Single substitutions in a nanobody against a DUF6894 domain-containing protein

The chemical problem posed by this site is one of mixed character. The target is a DUF6894 domain-containing protein from Rhizobium sp. NFR07, and the surface considered here is built from strands and the loops between them. Isoleucine, leucine and proline side chains offer apolar ground, but lysine, arginine, aspartate and glutamate stand close by, and strand and loop backbone offers hydrogen-bonding groups. A binder must therefore cover greasy patches while matching charge and polarity at their edges. The structures and outcomes are all computed, none measured: each effect comes from comparing how a structure prediction model rates the interface before and after an edit.

Target sequence: MQIFHFNVIYPNKIIPDLEGSAFSDHADAQREAFRSLCSIVANDVEKGRRIEVRQIDVLAPDGSKLHSVTLAELITAVVPFDDDLFFSEVAEQLTRTGELDA
Starting nanobody sequence: QVQLVESGGGSVQAGGSLRLSCAASGSTGKPLLLAWFRQAPGKGREGVAVISDEKYYRDAVKGRFTISQDNAKNTLYLQMNSLKPEDTAMYYCAAIYNDDDYYDYDLDYYYQYWGQGTQVTVSS

Predicted starting complex, target first:
């Protein structure tokens, strides 16, 4: 069992994980990071909130970065889409909701 | 470039207090993360306390240690009260600085700067 730390990255802050959690290997830790990111995103979607989280970083106990699971990676994995079509629709939605005016 | 220098370590009896300081020098931007780590003999390095948007503590030190900063002096502090023999370790400060007002998502390495450490020894 190895200890891994999962820091959650937002545009203007990092939420550190000081205790960490034990996993048998890197692959298990990476799967947990992905699942945790999904959970954060799902909660925001359920509540109609803007998704602000950008990634979860998987760290060794000494603070070195081992892996990152990103929002883009999550969307690509769970949304069946043509990348060009998806970005076009997102851009159109943001223009319609006025978020580009902010 | 940033240099970090710790001070304030020493020997103290269990139940005592120490205050560690970490002076930052060089060209510093706004700190994104400021942290204290420790490493006991024969063990791996572990995080103790971090300032980000809030202050975060390892469970073993909650209520006993307080992390703080003085931006005017570019100094990070760790107030350690009710010290236990288990707190014996070399203590390191570490930092991530953001050179502008937005966060860079492409962090290939985490803590960019580390001090050389200051020894804390707690005897029973």
């Amino acid at each position: 069992m190895q200890i891994f730390h999962f820091n959650v990255i937002y545009p203007n802050k990092i939420i550190p994980d000081l205790e960490g959690s034990a996993f048998s290997d890197h692959a298990d830790a990476q799967r947990e990071a992905f699942r945790s990111l999904c959970s954060i995103v799902a909660n925001d979607v359920e509540k109609g909130r803007r998704i602000e989280v950008r990634q979860i970083d998987v760290l060794a106990p000494d603070g070195s970065k081992l892996h990152s699971v990103t929002l883009a990676e999550l969307i690509t994995a769970v949304v069946p889409f043509d990348d060009d079509l998806f970005f076009s629709e997102v851009a159109e939605q943001l223009t319609r909701t006025g978020e580009l005016d902010a | 470039q940033v240099q970090l220098v710790e001070s304030g370590g020493g020997s103290v009896q269990a139940g005592g207090s120490l205050r560690l300081s970490c002076a930052a020098s060089g060209s510093t931007g706004k700190p994104l993360l400021l942290a204290w780590f420790r490493q006991a003999p024969g063990k791996g390095r572990e995080g103790v306390a971090v300032i980000s948007d809030e202050k975060y503590y390892r469970d073993a030190v909650k209520g006993r240690f307080t992390i703080s900063q003085d931006n005017a002096k570019n100094t990070l502090y760790l107030q350690m009260n009710s010290l236990k023999p288990e707190d014996t370790a070399m203590y390191y400060c570490a930092a991530i600085y953001n050179d502008d007002d937005y966060y860079d998502y492409d962090l290939d390495y985490y803590y960019q700067y580390w001090g050389q450490g200051t020894q804390v020894t707690v005897s029973s």

Numbering runs sequentially along each chain. In the starting template, binder residues L32 and L33 in CDR1 cover target I14. In CDR2, V50 and Y56 lie over target P16, S52 bonds to the backbone of I14, D53 pairs with K13, and R58 and D59 sit near L18 and E19. In CDR3, Y105, L107 and Y110 reach target residues between N7 and K65. Each mutant below carries one edit and is compared with the template of that moment, which is replaced only when an edit is predicted to improve it.

L to D at position 107, in CDR3 — predicted call: far worse. In the template, the backbone of L107 hydrogen-bonds to target K65. The mutant yields no pose that can be trusted, so the fate of that bond is unknown. A plausible reason is that a charged side chain replaces an apolar one in the middle of the loop. The template is unchanged.

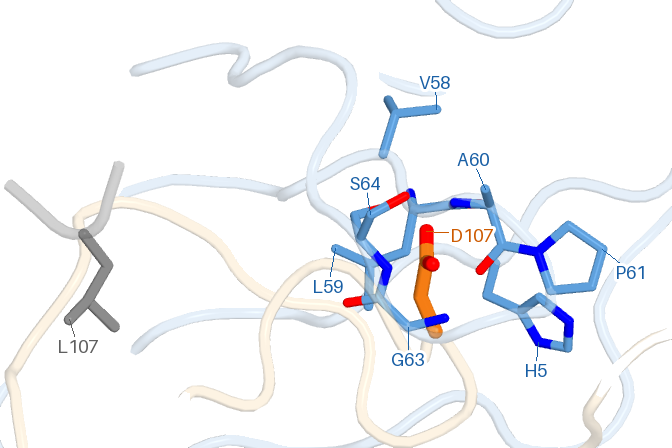
L107D in close-up, with the old side chain gray, the new one orange and target residues including L59, P61 and G63 blue; the variant is laid onto the template's pose. The close-ups each come from a single predicted structure, whose polar contacts are dashed; the text goes by what most predictions agree on, which may be fewer bonds.

Here is the predicted call for S to W at position 52, in CDR2: binding is far down. The S52 side chain hydrogen-bonds to the backbone of target I14. With tryptophan, the model no longer settles on a reliable arrangement. Serine is small and tryptophan is very large, so lack of room is the likely difficulty. The template stays as it was.

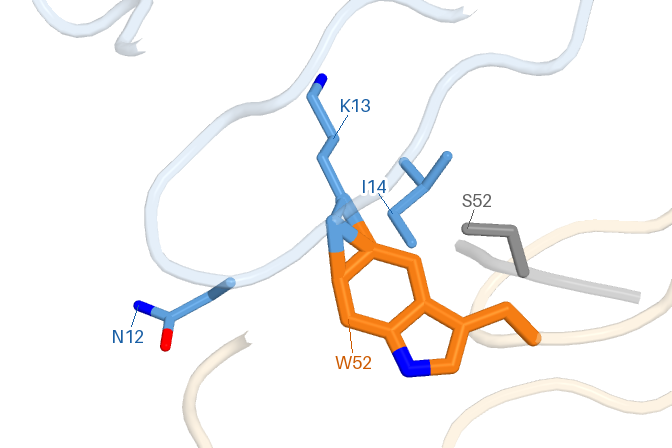
S52W in close-up, with target N12, K13 and I14.

For Y to V at position 110, in CDR3, predicted binding to the target is much lower. Y110 hydrogen-bonds to target N7 and D57 and lies against both, as well as L59 and K65. Valine gives no dependable pose. It has neither the hydroxyl nor the ring of tyrosine, which probably leaves this mixed polar and apolar pocket poorly served. The edit is dropped.

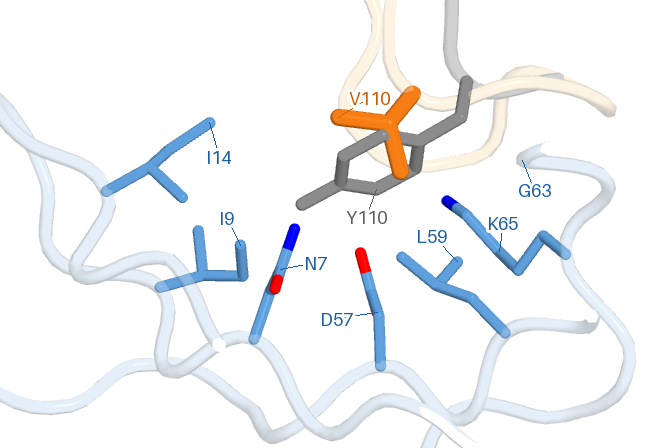
Y110V in close-up, with target residues including N7, D57, L59 and K65.

Y to W at position 110 — predicted call: far worse. Here the ring remains, and W110 still touches target N7, D57 and L59, adds I9 and I14, and keeps a hydrogen bond to D57. It loses the bond to N7 and the contact with K65. Elsewhere, F37 leaves G63, R45 leaves D62, and the L107 backbone bond to K65 goes, while R58 gains contact with E19. The bulkier side chain may displace its surroundings. The template still has tyrosine here.

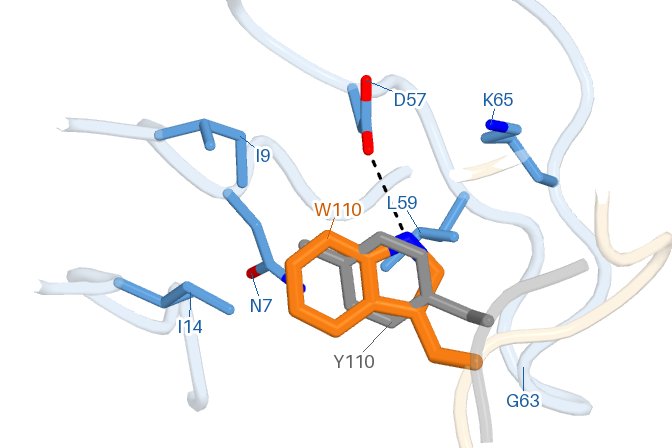
Y110W in close-up, with target residues including N7, I9, I14, D57 and L59.

Here is the predicted call for D to K at position 53, in CDR2: binding is down. D53 forms a salt bridge with target K13. K53 rests against N12 instead, and framework residue F37 loses its contact with G63. The simplest inference is charge: an attractive pair becomes two positive groups in the same neighborhood. Aspartate is retained.

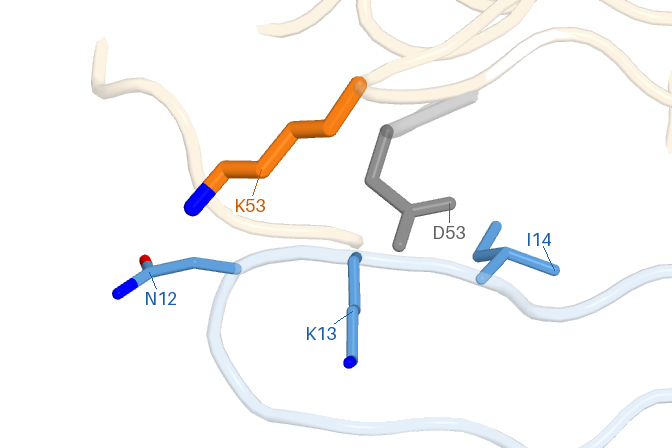
D53K in close-up, with target N12, K13 and I14.

For Y to G at position 56, in CDR2, predicted binding to the target is much lower. Y56 covers target I15 and P16, whereas G56 has only a marginal contact with L18. The whole pose shifts, and D53 loses K13, R58 its bond to the L18 backbone, and D59 its backbone bond to E19. Glycine has no side chain to cover the apolar surface, which probably accounts for much of the loss. The template keeps Y56.

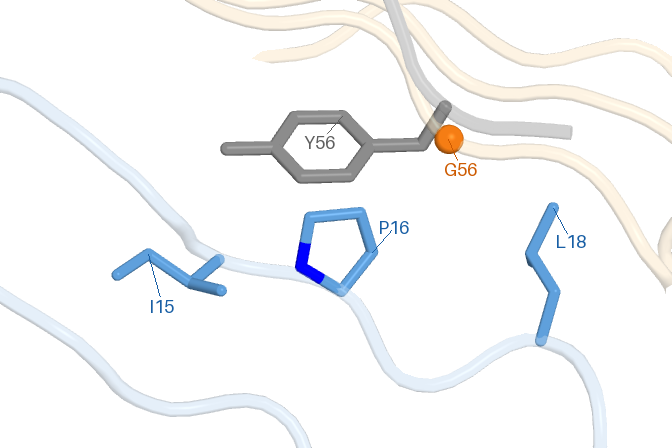
Y56G in close-up, with target I15, P16 and L18.

G to S at position 29, in CDR1 — predicted call: better. Neither residue has a steady contact with the target, so the direct contacts do not explain the gain. The changes are all in CDR3: I96 now meets target I14, the L107 backbone bonds to Q55, and D108 forms a salt bridge with K65, while Y110 gives up D57 and L59. How a serine in CDR1 would bring this about is unclear. The edit is carried forward, and S29 is part of the template from here.

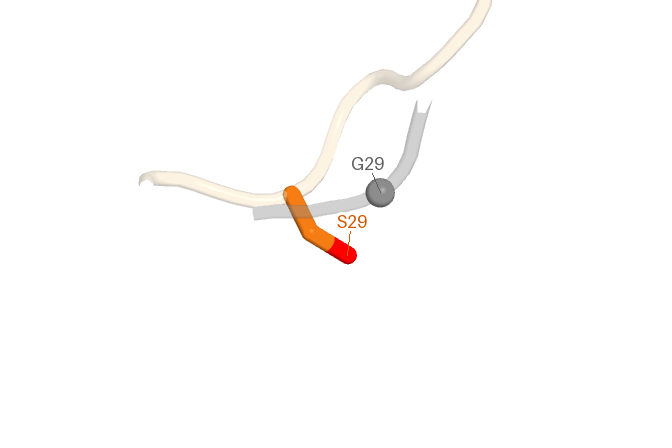
G29S in close-up, with no target residue near enough to be drawn.

Here is the predicted call for Y to L at position 56: binding is down. L56 keeps the contact with target P16 but loses I15. S52 also loses its bond to the I14 backbone, and D53 its salt bridge with K13; new contacts from L33 to P16 and from Y111 to L59 do not make up for this. Leucine is apolar but smaller than tyrosine and has no ring, so it probably covers the patch less completely. Y56 stays.

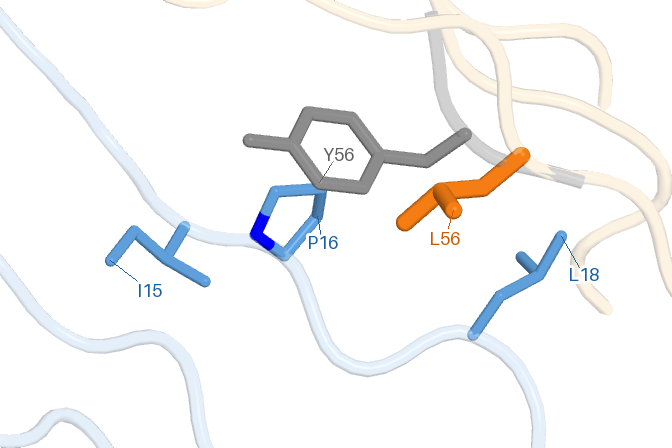
Y56L in close-up, with target I15, P16 and L18.

For Y to T at position 111, in CDR3, predicted binding to the target is much lower. Y111 lies against target G63 in the current template. The threonine mutant gives no confident placement, so its contacts cannot be read. Loss of a broad aromatic side chain is a reasonable suspect. The template is not altered.

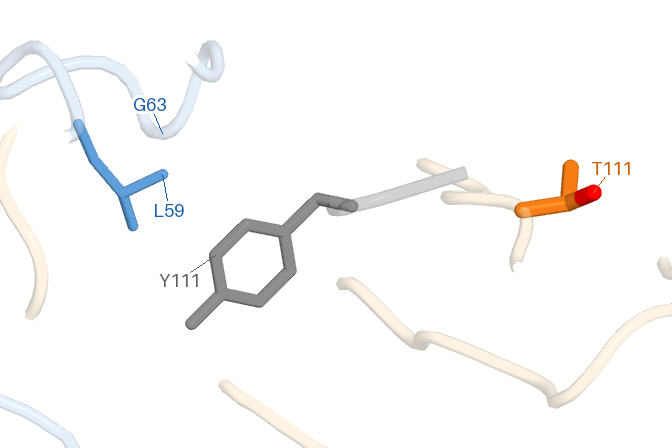
Y111T in close-up, with target L59 and G63 and the variant laid onto the template's pose.

L to Y at position 32, in CDR1 — predicted call: far worse. On contacts alone this looks surprising. Y32 keeps target N12 and I14, adds P11, and hydrogen-bonds to the backbone of Y10, P11 and K13. Yet F37 loses D62, L107 its backbone bond to Q55, and Y111 its contact with G63. The larger, more polar side chain perhaps gains locally at the expense of the rest of the interface. Leucine remains.

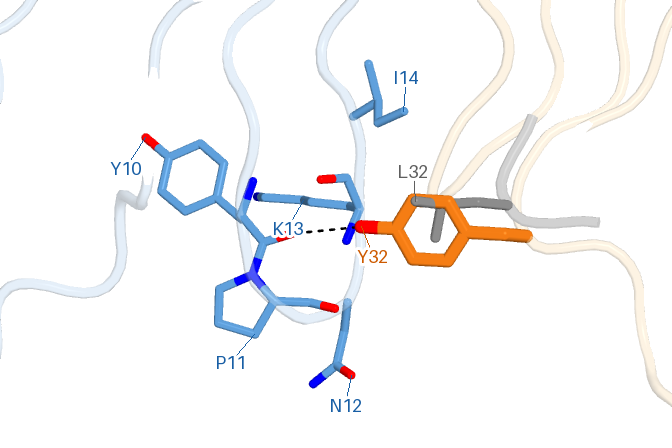
L32Y in close-up, with target Y10, P11, N12, K13 and I14.

Here is the predicted call for R to K at position 58, in CDR2: binding is up. The R58 side chain hydrogen-bonds to the backbone of target L18, and K58 makes the same bond. Both are positively charged, which suits a position near E19. That explains why the edit is tolerated, but the listed contacts do not show why it is better. K58 joins S29 in the template.

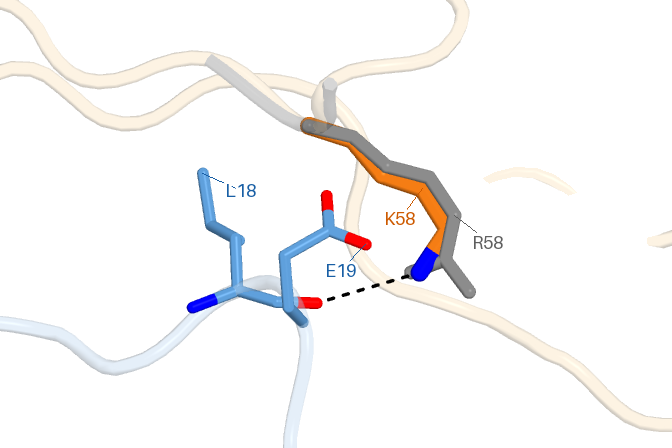
R58K in close-up, with target L18 and E19.

For Y to S at position 111, predicted binding to the target is lower. S111 has no lasting contact where Y111 met target G63. Y109 leaves I9 and Y110 takes it up, while the L107 backbone loses Q55. Serine is too small to replace the aromatic surface, which fits the threonine result too. The template keeps tyrosine.

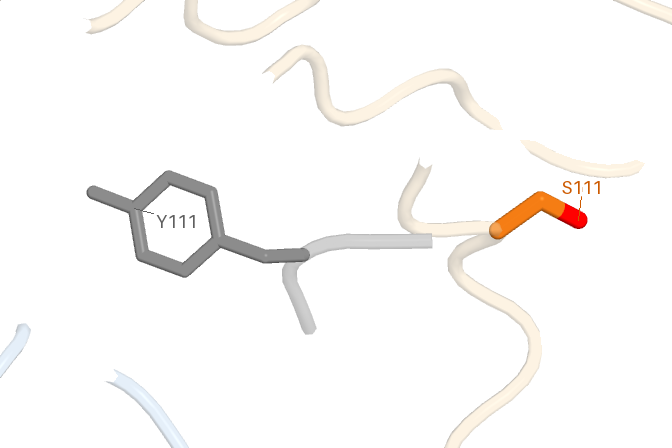
Y111S in close-up, with the old binder laid onto the new pose and no target residue near enough to be drawn.

L to F at position 33, in CDR1 — predicted call: far worse. F33 keeps target I14 and adds P16, and Y105 gains I9 and R54. Against this, the L107 backbone loses Q55 and Y111 loses G63. As with L32Y, more contact near the edit accompanies a poorer prediction, and the extra bulk of the ring may be the reason. L33 is kept.

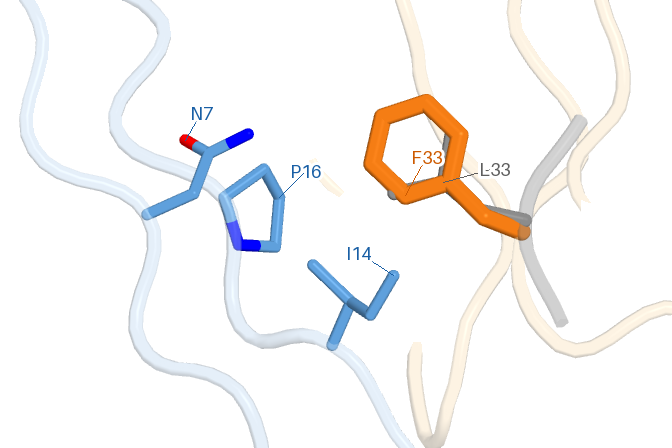
L33F in close-up, with target N7, I14 and P16.

Here is the predicted call for D to E at position 100, in CDR3: binding is roughly flat. Neither side chain has a steady contact with the target, and the charge is the same. The L107 backbone bond to target Q55 disappears, so that loss need not carry a visible penalty. With no gain, the template retains D100.

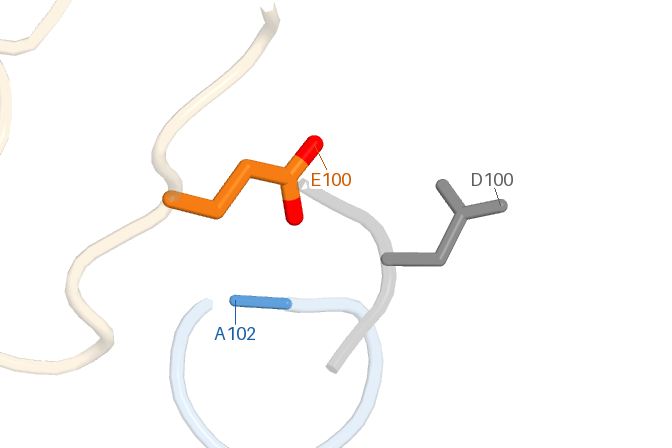
D100E in close-up, with target A102 and the old binder laid onto the new pose.

For Y to K at position 111, predicted binding to the target is much lower. K111 has no steady partner, and the contact with target G63 is gone. As in the serine mutant, Y110 takes up I9, Y109 leaves it, and L107 loses Q55. Lysine is long but charged and not aromatic, so length alone seems not to replace tyrosine. The edit is set aside.

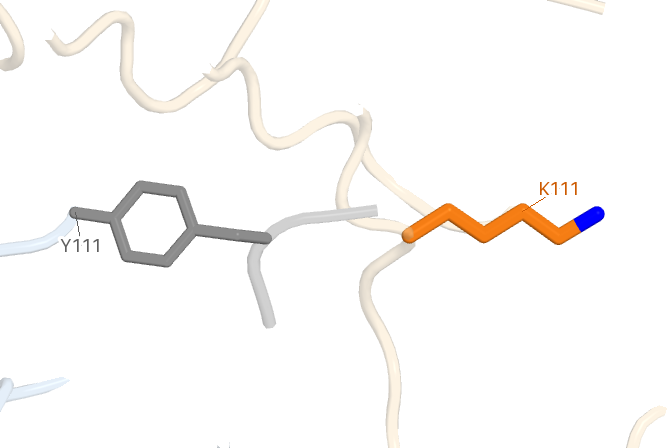
Y111K in close-up, with the old binder laid onto the new pose and no target residue near enough to be drawn.

Q to V at position 112, in CDR3 — predicted call: far worse. Q112 has no steady contact with the target, and the mutant gives no trustworthy pose, so the contacts offer no explanation. The edit does exchange a polar side chain for an apolar one, which may disturb the loop itself. Q112 stays in the template.

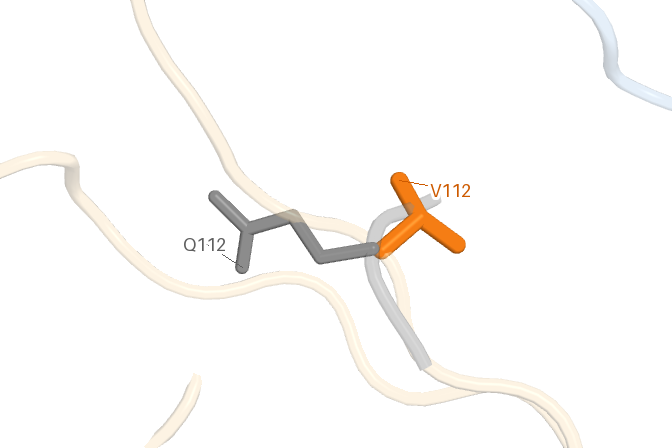
Q112V in close-up, with the variant laid onto the template's pose and no target residue near enough to be drawn.

Here is the predicted call for N to I at position 98, in CDR3: binding is about flat. Both side chains only graze target P11, so a change in polarity has little to act on. L32 gains contact with K13, and the L107 backbone again loses Q55. The template keeps N98.

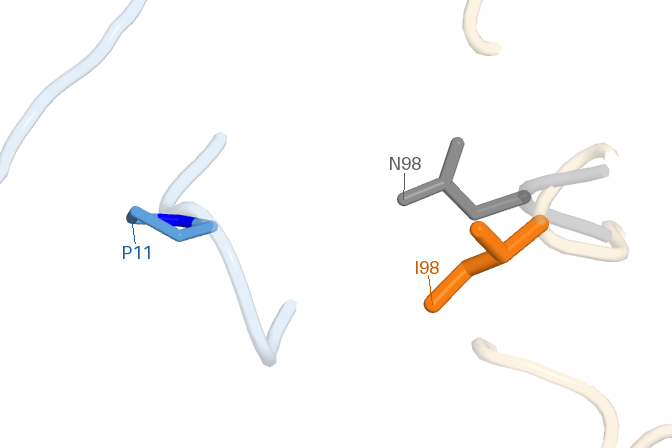
N98I in close-up, with target P11.

For S to W at position 52, now tested on the template with S29 and K58, predicted binding to the target is again much lower. S52 still bonds to the backbone of target I14, and the tryptophan mutant still finds no convincing pose. The two edits already carried do not make the large side chain acceptable. Serine is kept.

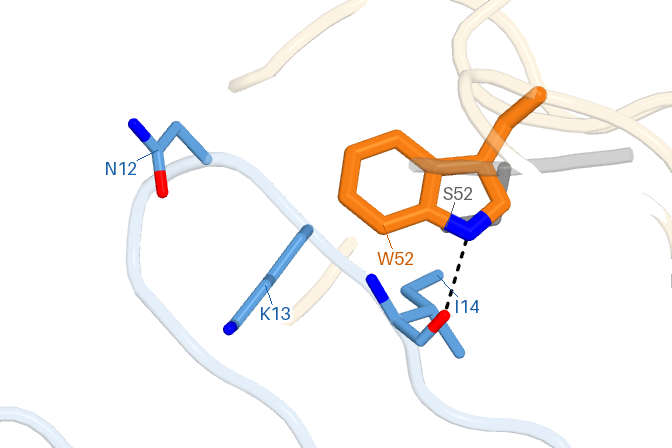
S52W on the later template in close-up, with target N12, K13 and I14.

K to T at position 55, in CDR2 — predicted call: no real difference. Neither K55 nor T55 has a steady contact with the target, and no other contact changes. Losing a positive charge here appears to matter little. The template is left as it is.

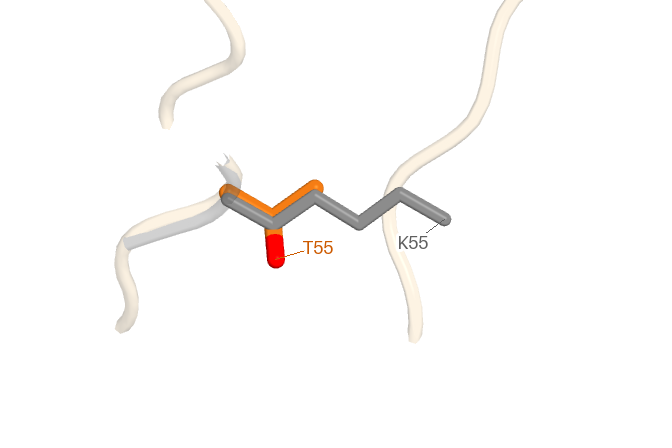
K55T in close-up, with no target residue near enough to be drawn.

The best design overall is thus the starting nanobody with two edits, G to S at position 29 and R to K at position 58. It is predicted to bind far better than the start, with a confidently modelled interface. Whether it binds in reality is unknown.

Final nanobody sequence: QVQLVESGGGSVQAGGSLRLSCAASGSTSKPLLLAWFRQAPGKGREGVAVISDEKYYKDAVKGRFTISQDNAKNTLYLQMNSLKPEDTAMYYCAAIYNDDDYYDYDLDYYYQYWGQGTQVTVSS

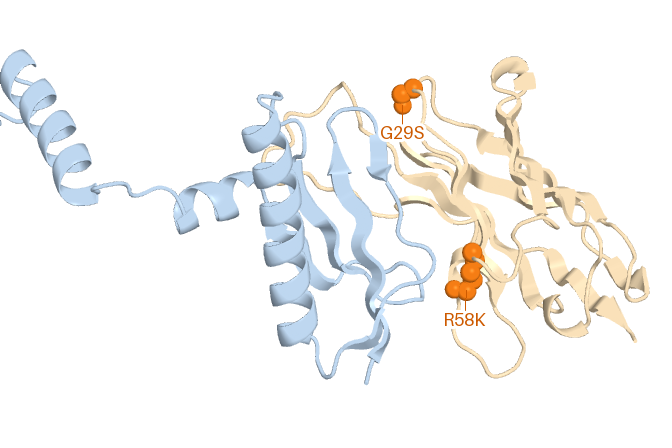
The whole final complex, with the target pale blue, the binder pale orange and the side chains that differ from the start shown as orange spheres.

Taken together, the predictions favor a binder that meets the apolar patch around target I14, I15 and P16 with side chains of the right size. Leucine is preferred at binder positions 32 and 33, where the one larger aromatic residue tried at each does badly despite added contacts. Position 56 calls for tyrosine, since both glycine and leucine cover less. Position 52 needs a small residue able to bond to the I14 backbone, and tryptophan should be avoided there.

Charge matters at the edges. Position 53 should be negative, facing target K13, and position 58 positive, near E19, with lysine predicted to be better than arginine for reasons the contacts leave open. In CDR3, tyrosine is favored at position 110, where neither valine nor tryptophan substitutes, and at position 111, where threonine, serine and lysine all fall short. Aspartate at 107 and valine at 112 are best avoided, though each rests on a single mutant without a reliable pose. Serine at 29 is favored despite touching nothing, while positions 55, 98 and 100 tolerate the changes tried. The broader caution is that an added contact is not by itself a predicted gain: the side chain must also leave the rest of the interface in place.